Designing a nanobody against an anti-anti-sigma factor

The target is an anti-anti-sigma regulatory factor from Cyanobium gracile, possibly a single domain of it, and the binder is a 119-residue nanobody. All structures and outcomes here are computed; none has been checked by experiment.

Target sequence: MIHPSGILDEVSGRALLGEVCQALSAGEERVVIACEGITFMDSNGFSALVRCLKKVREAGHRLSLQSPGPQMKMVLEMTGTDKIFEVV

Starting nanobody: QVKLEESGGGLVQAGRSLRLSCAASEHTFSSLVVGWFRQAPGKERESVAVIDSDGYPLSYADSVKGRFTISRDNAKKTLYLQMNSLKPEDTAVYYCAAFENLRDRPFSWGQGTQVTVSS

Numbering runs sequentially along each chain, without an antibody scheme. The nanobody sits on a mostly helical surface. Its Val33, in CDR1, and Phe99, in CDR3, meet target Ser43 and Phe46. In CDR2, Leu58 lies against target Phe46, Ser47 and Val50, while Asp52 and Asp54 form salt bridges with target Arg51. Binder Phe37, Pro106, Phe107 and Trp109 gather around target Met78.

Each variant is made from, and compared with, the best design so far, called the parent sequence. Mutations are always in the binder.

Problem: Pro57 hydrogen-bonds through its backbone to target Lys54. What happens with glutamine in place of Pro57?

Solution: Predicted affinity is about level, and the parent sequence stays. Gln57 makes no lasting contact, suggesting that this position contributes little.

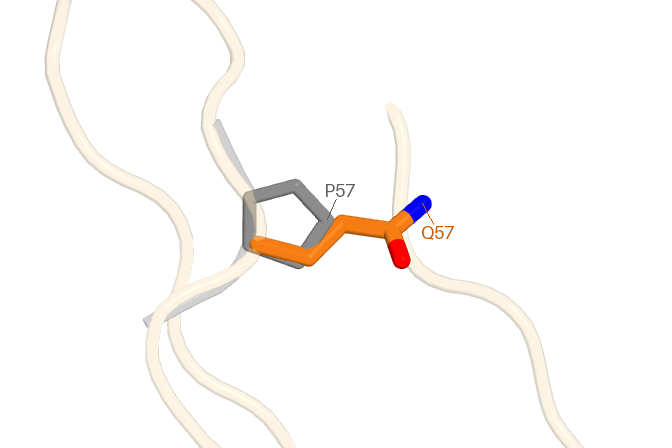
Glutamine (orange) in place of Pro57 (gray), with the old binder overlaid on the new pose and no target residue (blue in other close-ups) near enough to draw. The close-ups each come from a single predicted structure, whose polar contacts are dashed; the text counts only contacts that most of the models share.

Problem: Glu100 has no stable contact with the target. Does asparagine in place of Glu100 matter?

Solution: Predicted affinity rises, and Asn100 joins the parent sequence. It has no stable contact either, but binder Arg103 gains a hydrogen bond to the backbone of target Thr39. Removing the negative charge may let CDR3 settle differently.

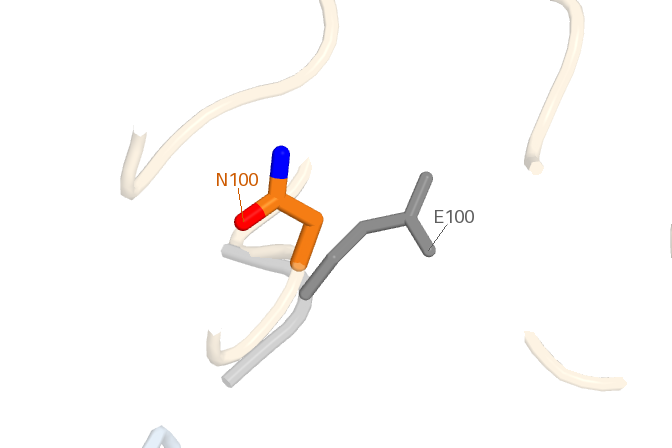
Asparagine in place of Glu100, with no target residue near enough to draw.

Problem: Leu58 rests on target Phe46, Ser47 and Val50, and its backbone bonds to Lys54. Asn101 and Arg103 touch target Asp42 and Phe40 and hydrogen-bond to the target backbone. What about aspartate in place of Leu58 and leucine in place of both Asn101 and Arg103?

Solution: The calculation strongly disfavors this variant, and no reliable pose emerges. A charge on a hydrophobic patch and the loss of hydrogen-bonding side chains could each be responsible.

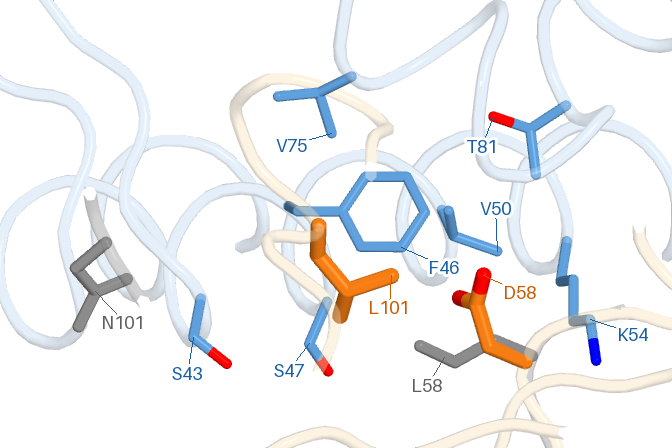
Aspartate in place of Leu58 and leucine in place of Asn101, overlaid on the earlier pose near target Ser43, Phe46 and Val50.

Problem: Ser31 and Leu32 graze target Ser43, Ser31 also Asn44, and Ser59 brushes target Lys54, Thr79 and Thr81. What comes of histidine in place of Ser31 and asparagine in place of both Leu32 and Ser59?

Solution: Predicted binding is stronger, and all three are carried forward. His31 stays peripheral, while Asn32 settles against target Ser43 and Asn59 against target Thr81. Binder Val50 picks up target Thr79, although Val33 loses its packing against target Ser43, and Phe99 against target Phe46. The amides may suit their hydroxyl-bearing neighbors, but no single mutation can be credited.

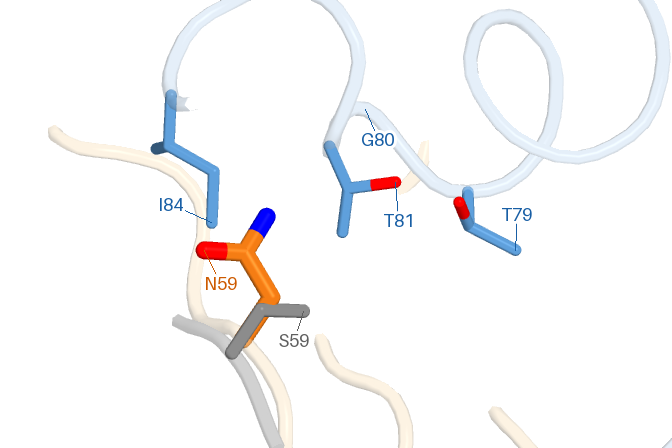
Asparagine in place of Ser59, beside target Thr79, Gly80, Thr81 and Ile84.

Problem: Ser53 skims target Asn44, Asp104 skims target Met74, and Asn101 contacts target Asp42 and the Ser43 backbone. How does the design fare with arginine in place of Ser53, serine in place of Asn101 and asparagine in place of Asp104?

Solution: Predicted affinity hardly moves, so none is kept. Arg53 forms a salt bridge with target Glu10 and leans on Asn44, but Ser101 lacks the backbone bond, Asn104 has no lasting contact, and Asn32 slips off target Ser43. Gains and losses may cancel.

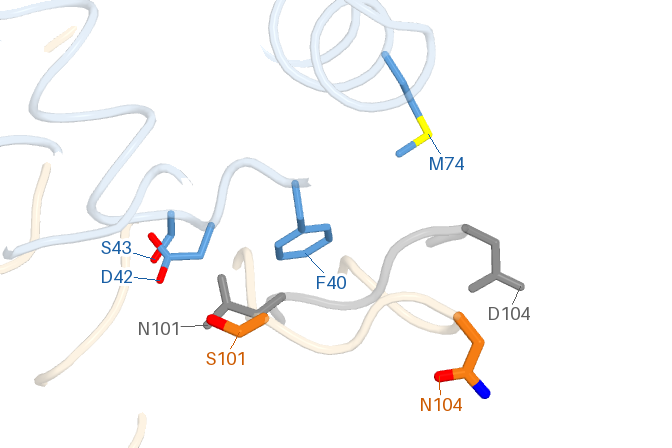
Serine in place of Asn101 and asparagine in place of Asp104, with target Phe40, Asp42, Ser43 and Met74.

Problem: Phe99 covers target Asp42, Ser43 and Val75, Asp104 grazes target Met74, and Phe107 covers target Met78 and Thr79. What follows from glutamine in place of Phe99, threonine in place of Asp104 and tyrosine in place of Phe107?

Solution: Predicted affinity falls sharply. The nanobody adopts a different pose, in which none of the new residues holds onto the target. Making two nonpolar contacts more polar is a plausible cause.

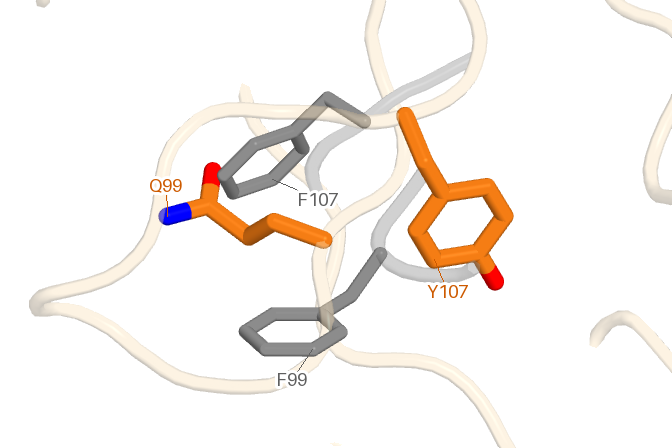
Glutamine in place of Phe99 and tyrosine in place of Phe107, with the old binder overlaid on the new pose.

Problem: Phe99 contacts target Asp42, Ser43 and Val75, Leu102 brushes target Phe40, and Arg103 engages target Phe40 and the Thr39 backbone. What about histidine in place of Phe99, isoleucine in place of Leu102 and leucine in place of Arg103?

Solution: Predicted binding is much weaker. His99 gains hydrogen bonds to target Ser43 but loses Val75. Leu103 touches target Phe40 and Gln71 without bonding to Thr39, Ile102 remains marginal, and Asn32 loses its packing. The new polar bonds apparently cannot repay these losses.

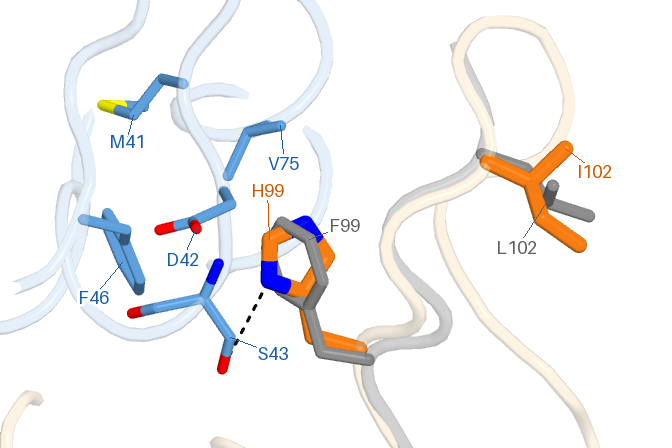
Histidine in place of Phe99 and isoleucine in place of Leu102, with target Asp42, Ser43, Phe46 and Val75.

Problem: Leu102 lightly touches target Phe40. What does aspartate in place of Leu102 do alone?

Solution: Predicted affinity falls, and the parent sequence stands. Asp102 makes the same glancing contact, so the contacts do not explain the drop.

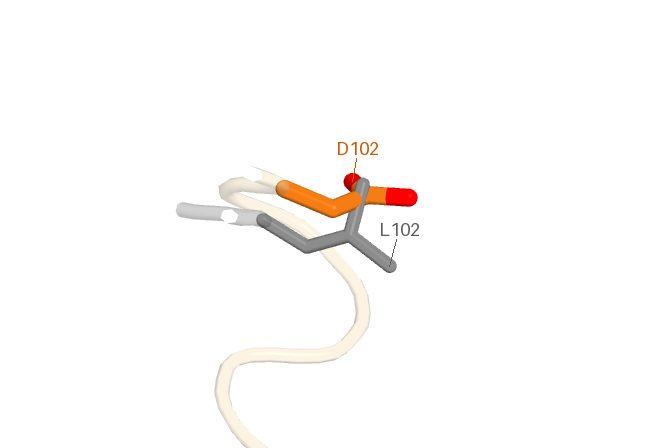
Aspartate in place of Leu102, with no target residue near enough to draw.

Problem: Tyr56 lies along target Arg51 and Lys54. What is the effect of phenylalanine in place of Tyr56?

Solution: Predicted binding is essentially unchanged, and the variant is set aside. Phe56 keeps both contacts, suggesting that the ring does the packing and the hydroxyl is dispensable.

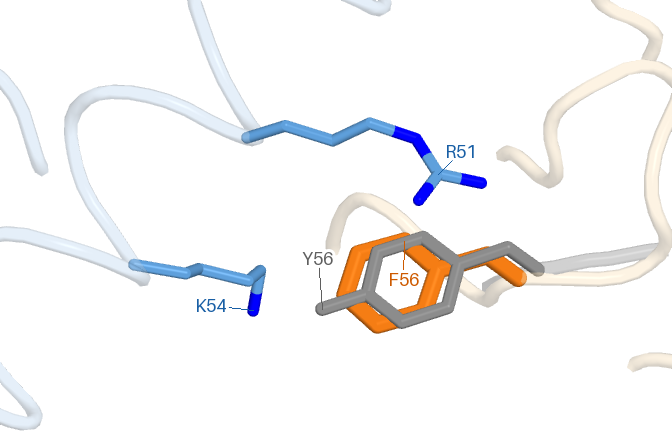
Phenylalanine in place of Tyr56, beside target Arg51 and Lys54.

Problem: Tyr56 meets target Arg51 and Lys54, Leu58 spans target Phe46, Ser47 and Val50, and Arg105 has no regular partner. What happens with phenylalanine in place of Tyr56, alanine in place of Leu58 and glutamate in place of Arg105?

Solution: The variant is heavily disfavored by the calculation. Ala58 reaches only target Val50, Phe56 just grazes target Lys54, and Glu105 remains unengaged. Binder Asp52 loses its bond to target Ser47, and binder Asn32 its packing. Since Phe56 alone is neutral, the likely causes are the shortened side chain at 58, the charge reversal at 105, or both.

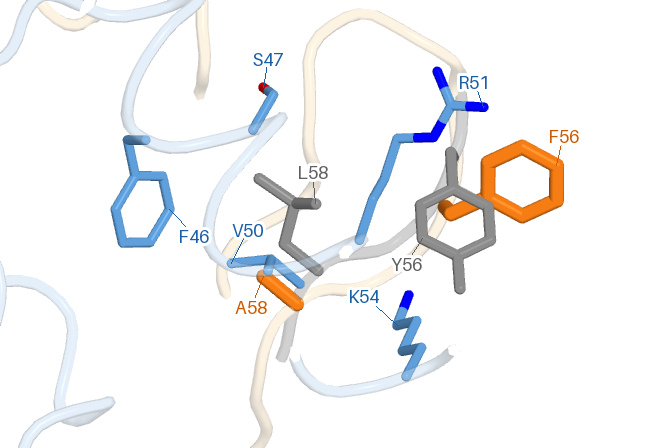
Alanine in place of Leu58 and phenylalanine in place of Tyr56, with target Phe46, Ser47, Val50, Arg51 and Lys54.

Problem: Tyr56 meets target Arg51 and Lys54, Phe99 covers target Asp42, Ser43 and Val75, and Leu102 skims target Phe40. What about phenylalanine in place of Tyr56, tryptophan in place of Phe99 and aspartate in place of Leu102?

Solution: Predicted affinity rises, and this becomes the parent sequence. Trp99 keeps the old contacts and adds target Phe46, while Phe56 and Asp102 touch what their predecessors did. Binder Pro106 gains target Val75, and binder Trp109 leaves target Met78. Alone, Phe56 is neutral and Asp102 disfavored, which suggests that the larger ring fills this site better, though Trp99 is not isolated and the mutations may act together.

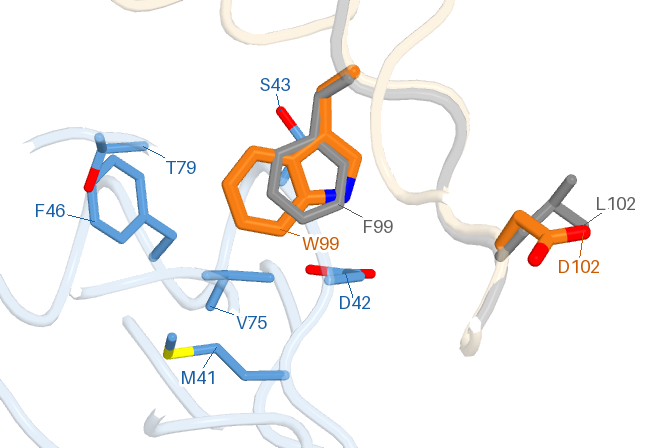
Tryptophan in place of Phe99 and aspartate in place of Leu102, with target Asp42, Ser43, Phe46 and Val75.

Problem: Asn32 touches target Ser43, Val33 touches target Ser43 and Phe46, and Asp52 bonds to target Ser47 and Arg51. What comes of aspartate in place of Asn32, alanine in place of Val33 and histidine in place of Asp52?

Solution: Predicted binding is far weaker. Asp32 and His52 hydrogen-bond to target Ser43 and Asn44 respectively, but the salt bridge from position 52 disappears, Ala33 scarcely reaches the target, and CDR3 loses some packing. Lost charge pairing and nonpolar contact probably outweigh the new bonds.

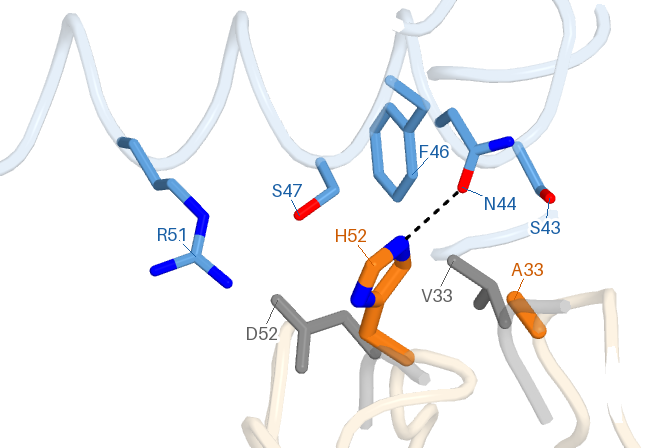
Histidine in place of Asp52 and alanine in place of Val33, with target Ser43, Asn44, Phe46, Ser47 and Arg51.

Problem: Val33 sits against target Ser43 and Phe46, while Asn59 and Asn101 bond to the target backbone at Thr79 and Ser43. How does the design fare with glutamine in place of both Val33 and Asn101, and tyrosine in place of Asn59?

Solution: Predicted affinity falls steeply, leaving no trustworthy pose to inspect. All three side chains grow, so they may crowd closely fitted sites.

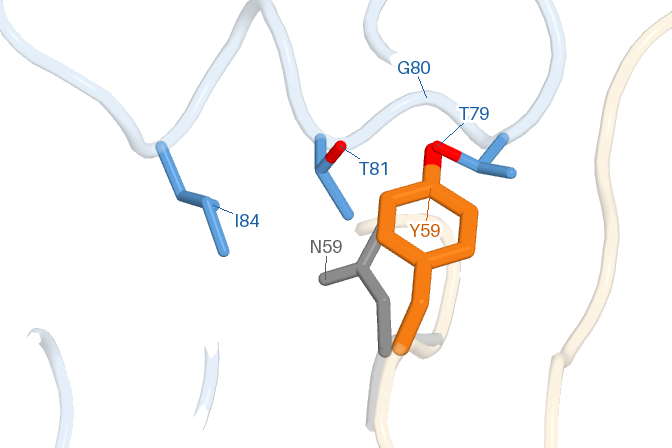
Tyrosine in place of Asn59, overlaid on the earlier pose near target Thr79, Gly80, Thr81 and Ile84.

Problem: Arg103 engages target Thr39 and Phe40, Pro106 meets target Met74, Val75 and Met78, and Phe107 covers target Met78 and Thr79. What follows from lysine in place of Arg103, leucine in place of Pro106 and arginine in place of Phe107?

Solution: The calculation disfavors this by a wide margin. Lys103 only brushes target Phe40, Leu106 retains just target Met78, Arg107 disengages, and binder Asn101 loses its backbone bond. A charge probably suits the methionine patch poorly, and removing proline may loosen the loop.

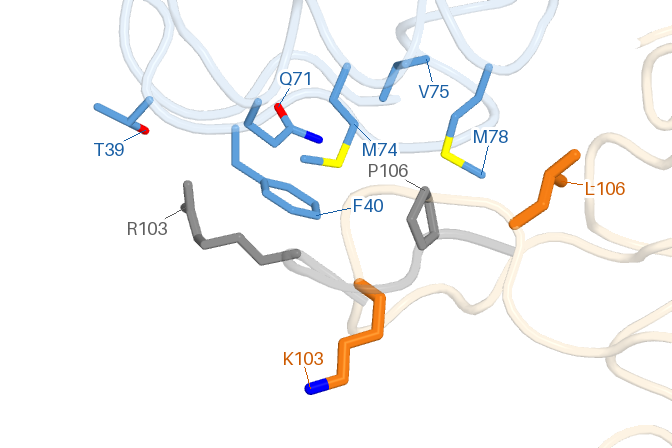
Leucine in place of Pro106 and lysine in place of Arg103, with target Thr39, Phe40, Met74, Val75 and Met78.

Problem: Pro57 grazes target Lys54, Trp99 spans target Asp42, Ser43, Phe46 and Val75, and Phe107 rests on target Met78 and Thr79. What about serine in place of Pro57, methionine in place of Trp99 and tyrosine in place of Phe107?

Solution: Predicted binding is much weaker, and the nanobody cannot be placed with confidence. Position 57 tolerates glutamine, so suspicion leans toward the lost ring at 99 or the added hydroxyl at 107.

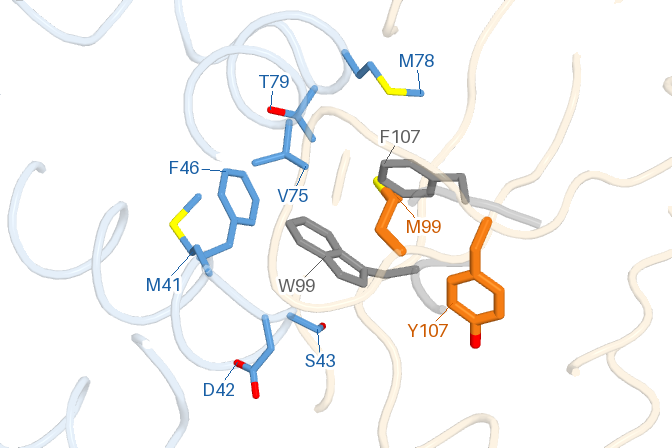
Methionine in place of Trp99 and tyrosine in place of Phe107, overlaid on the earlier pose near target Phe46, Val75, Met78 and Thr79.

Problem: Val33 contacts target Ser43 and Phe46, Asp52 bonds to target Ser47 and Arg51, and Arg103 holds target Thr39 and Phe40. What happens with tyrosine in place of Val33, glutamate in place of Asp52 and alanine in place of Arg103?

Solution: Predicted affinity falls a long way, and the pose is unresolved. Extra bulk at 33, a longer acid at 52 and a truncated side chain at 103 could all contribute.

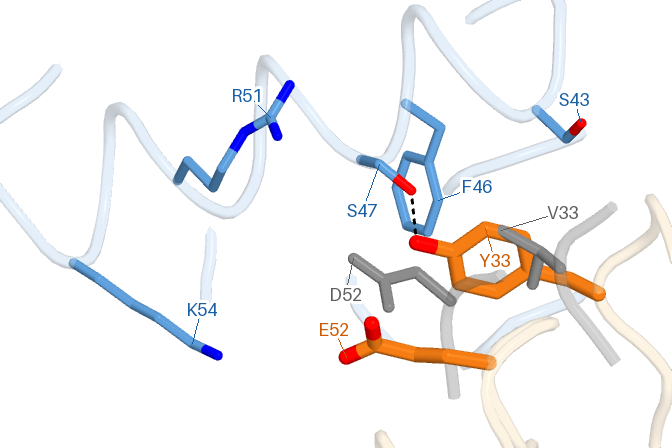
Tyrosine in place of Val33 and glutamate in place of Asp52, overlaid on the earlier pose near target Ser43, Phe46, Ser47 and Arg51.

The best design carries His31, Asn32, Phe56, Asn59, Trp99, Asn100 and Asp102. Its predicted binding is far stronger than the starting nanobody's, and its interface is modelled with confidence.

Final nanobody: QVKLEESGGGLVQAGRSLRLSCAASEHTFSHNVVGWFRQAPGKERESVAVIDSDGFPLNYADSVKGRFTISRDNAKKTLYLQMNSLKPEDTAVYYCAAWNNDRDRPFSWGQGTQVTVSS

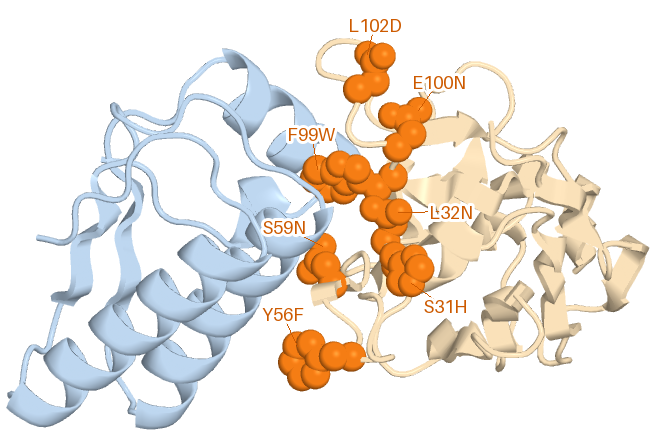
The final complex, with the target pale blue, the binder pale orange and the mutated side chains as orange spheres.

For this target, the predictions favor a hydrophobic center: binder Val33, Leu58 and a large aromatic at 99 around target Phe46, with binder Pro106 and Phe107 over target Met78. Around it they favor binder aspartates at 52 and 54 facing target Arg51, either phenylalanine or tyrosine at 56, and Asn59, Asn101 and Arg103 bonding to the target backbone. At binder position 100, asparagine is preferred to glutamate despite making no direct contact.

The calculation disfavors variants that shrink the central side chains or make them more polar, enlarge Val33, or give up the bonds from Asp52 and Arg103, even when new hydrogen bonds appear. These warnings come from combined mutations, so they apply more firmly to the patches than to any single residue.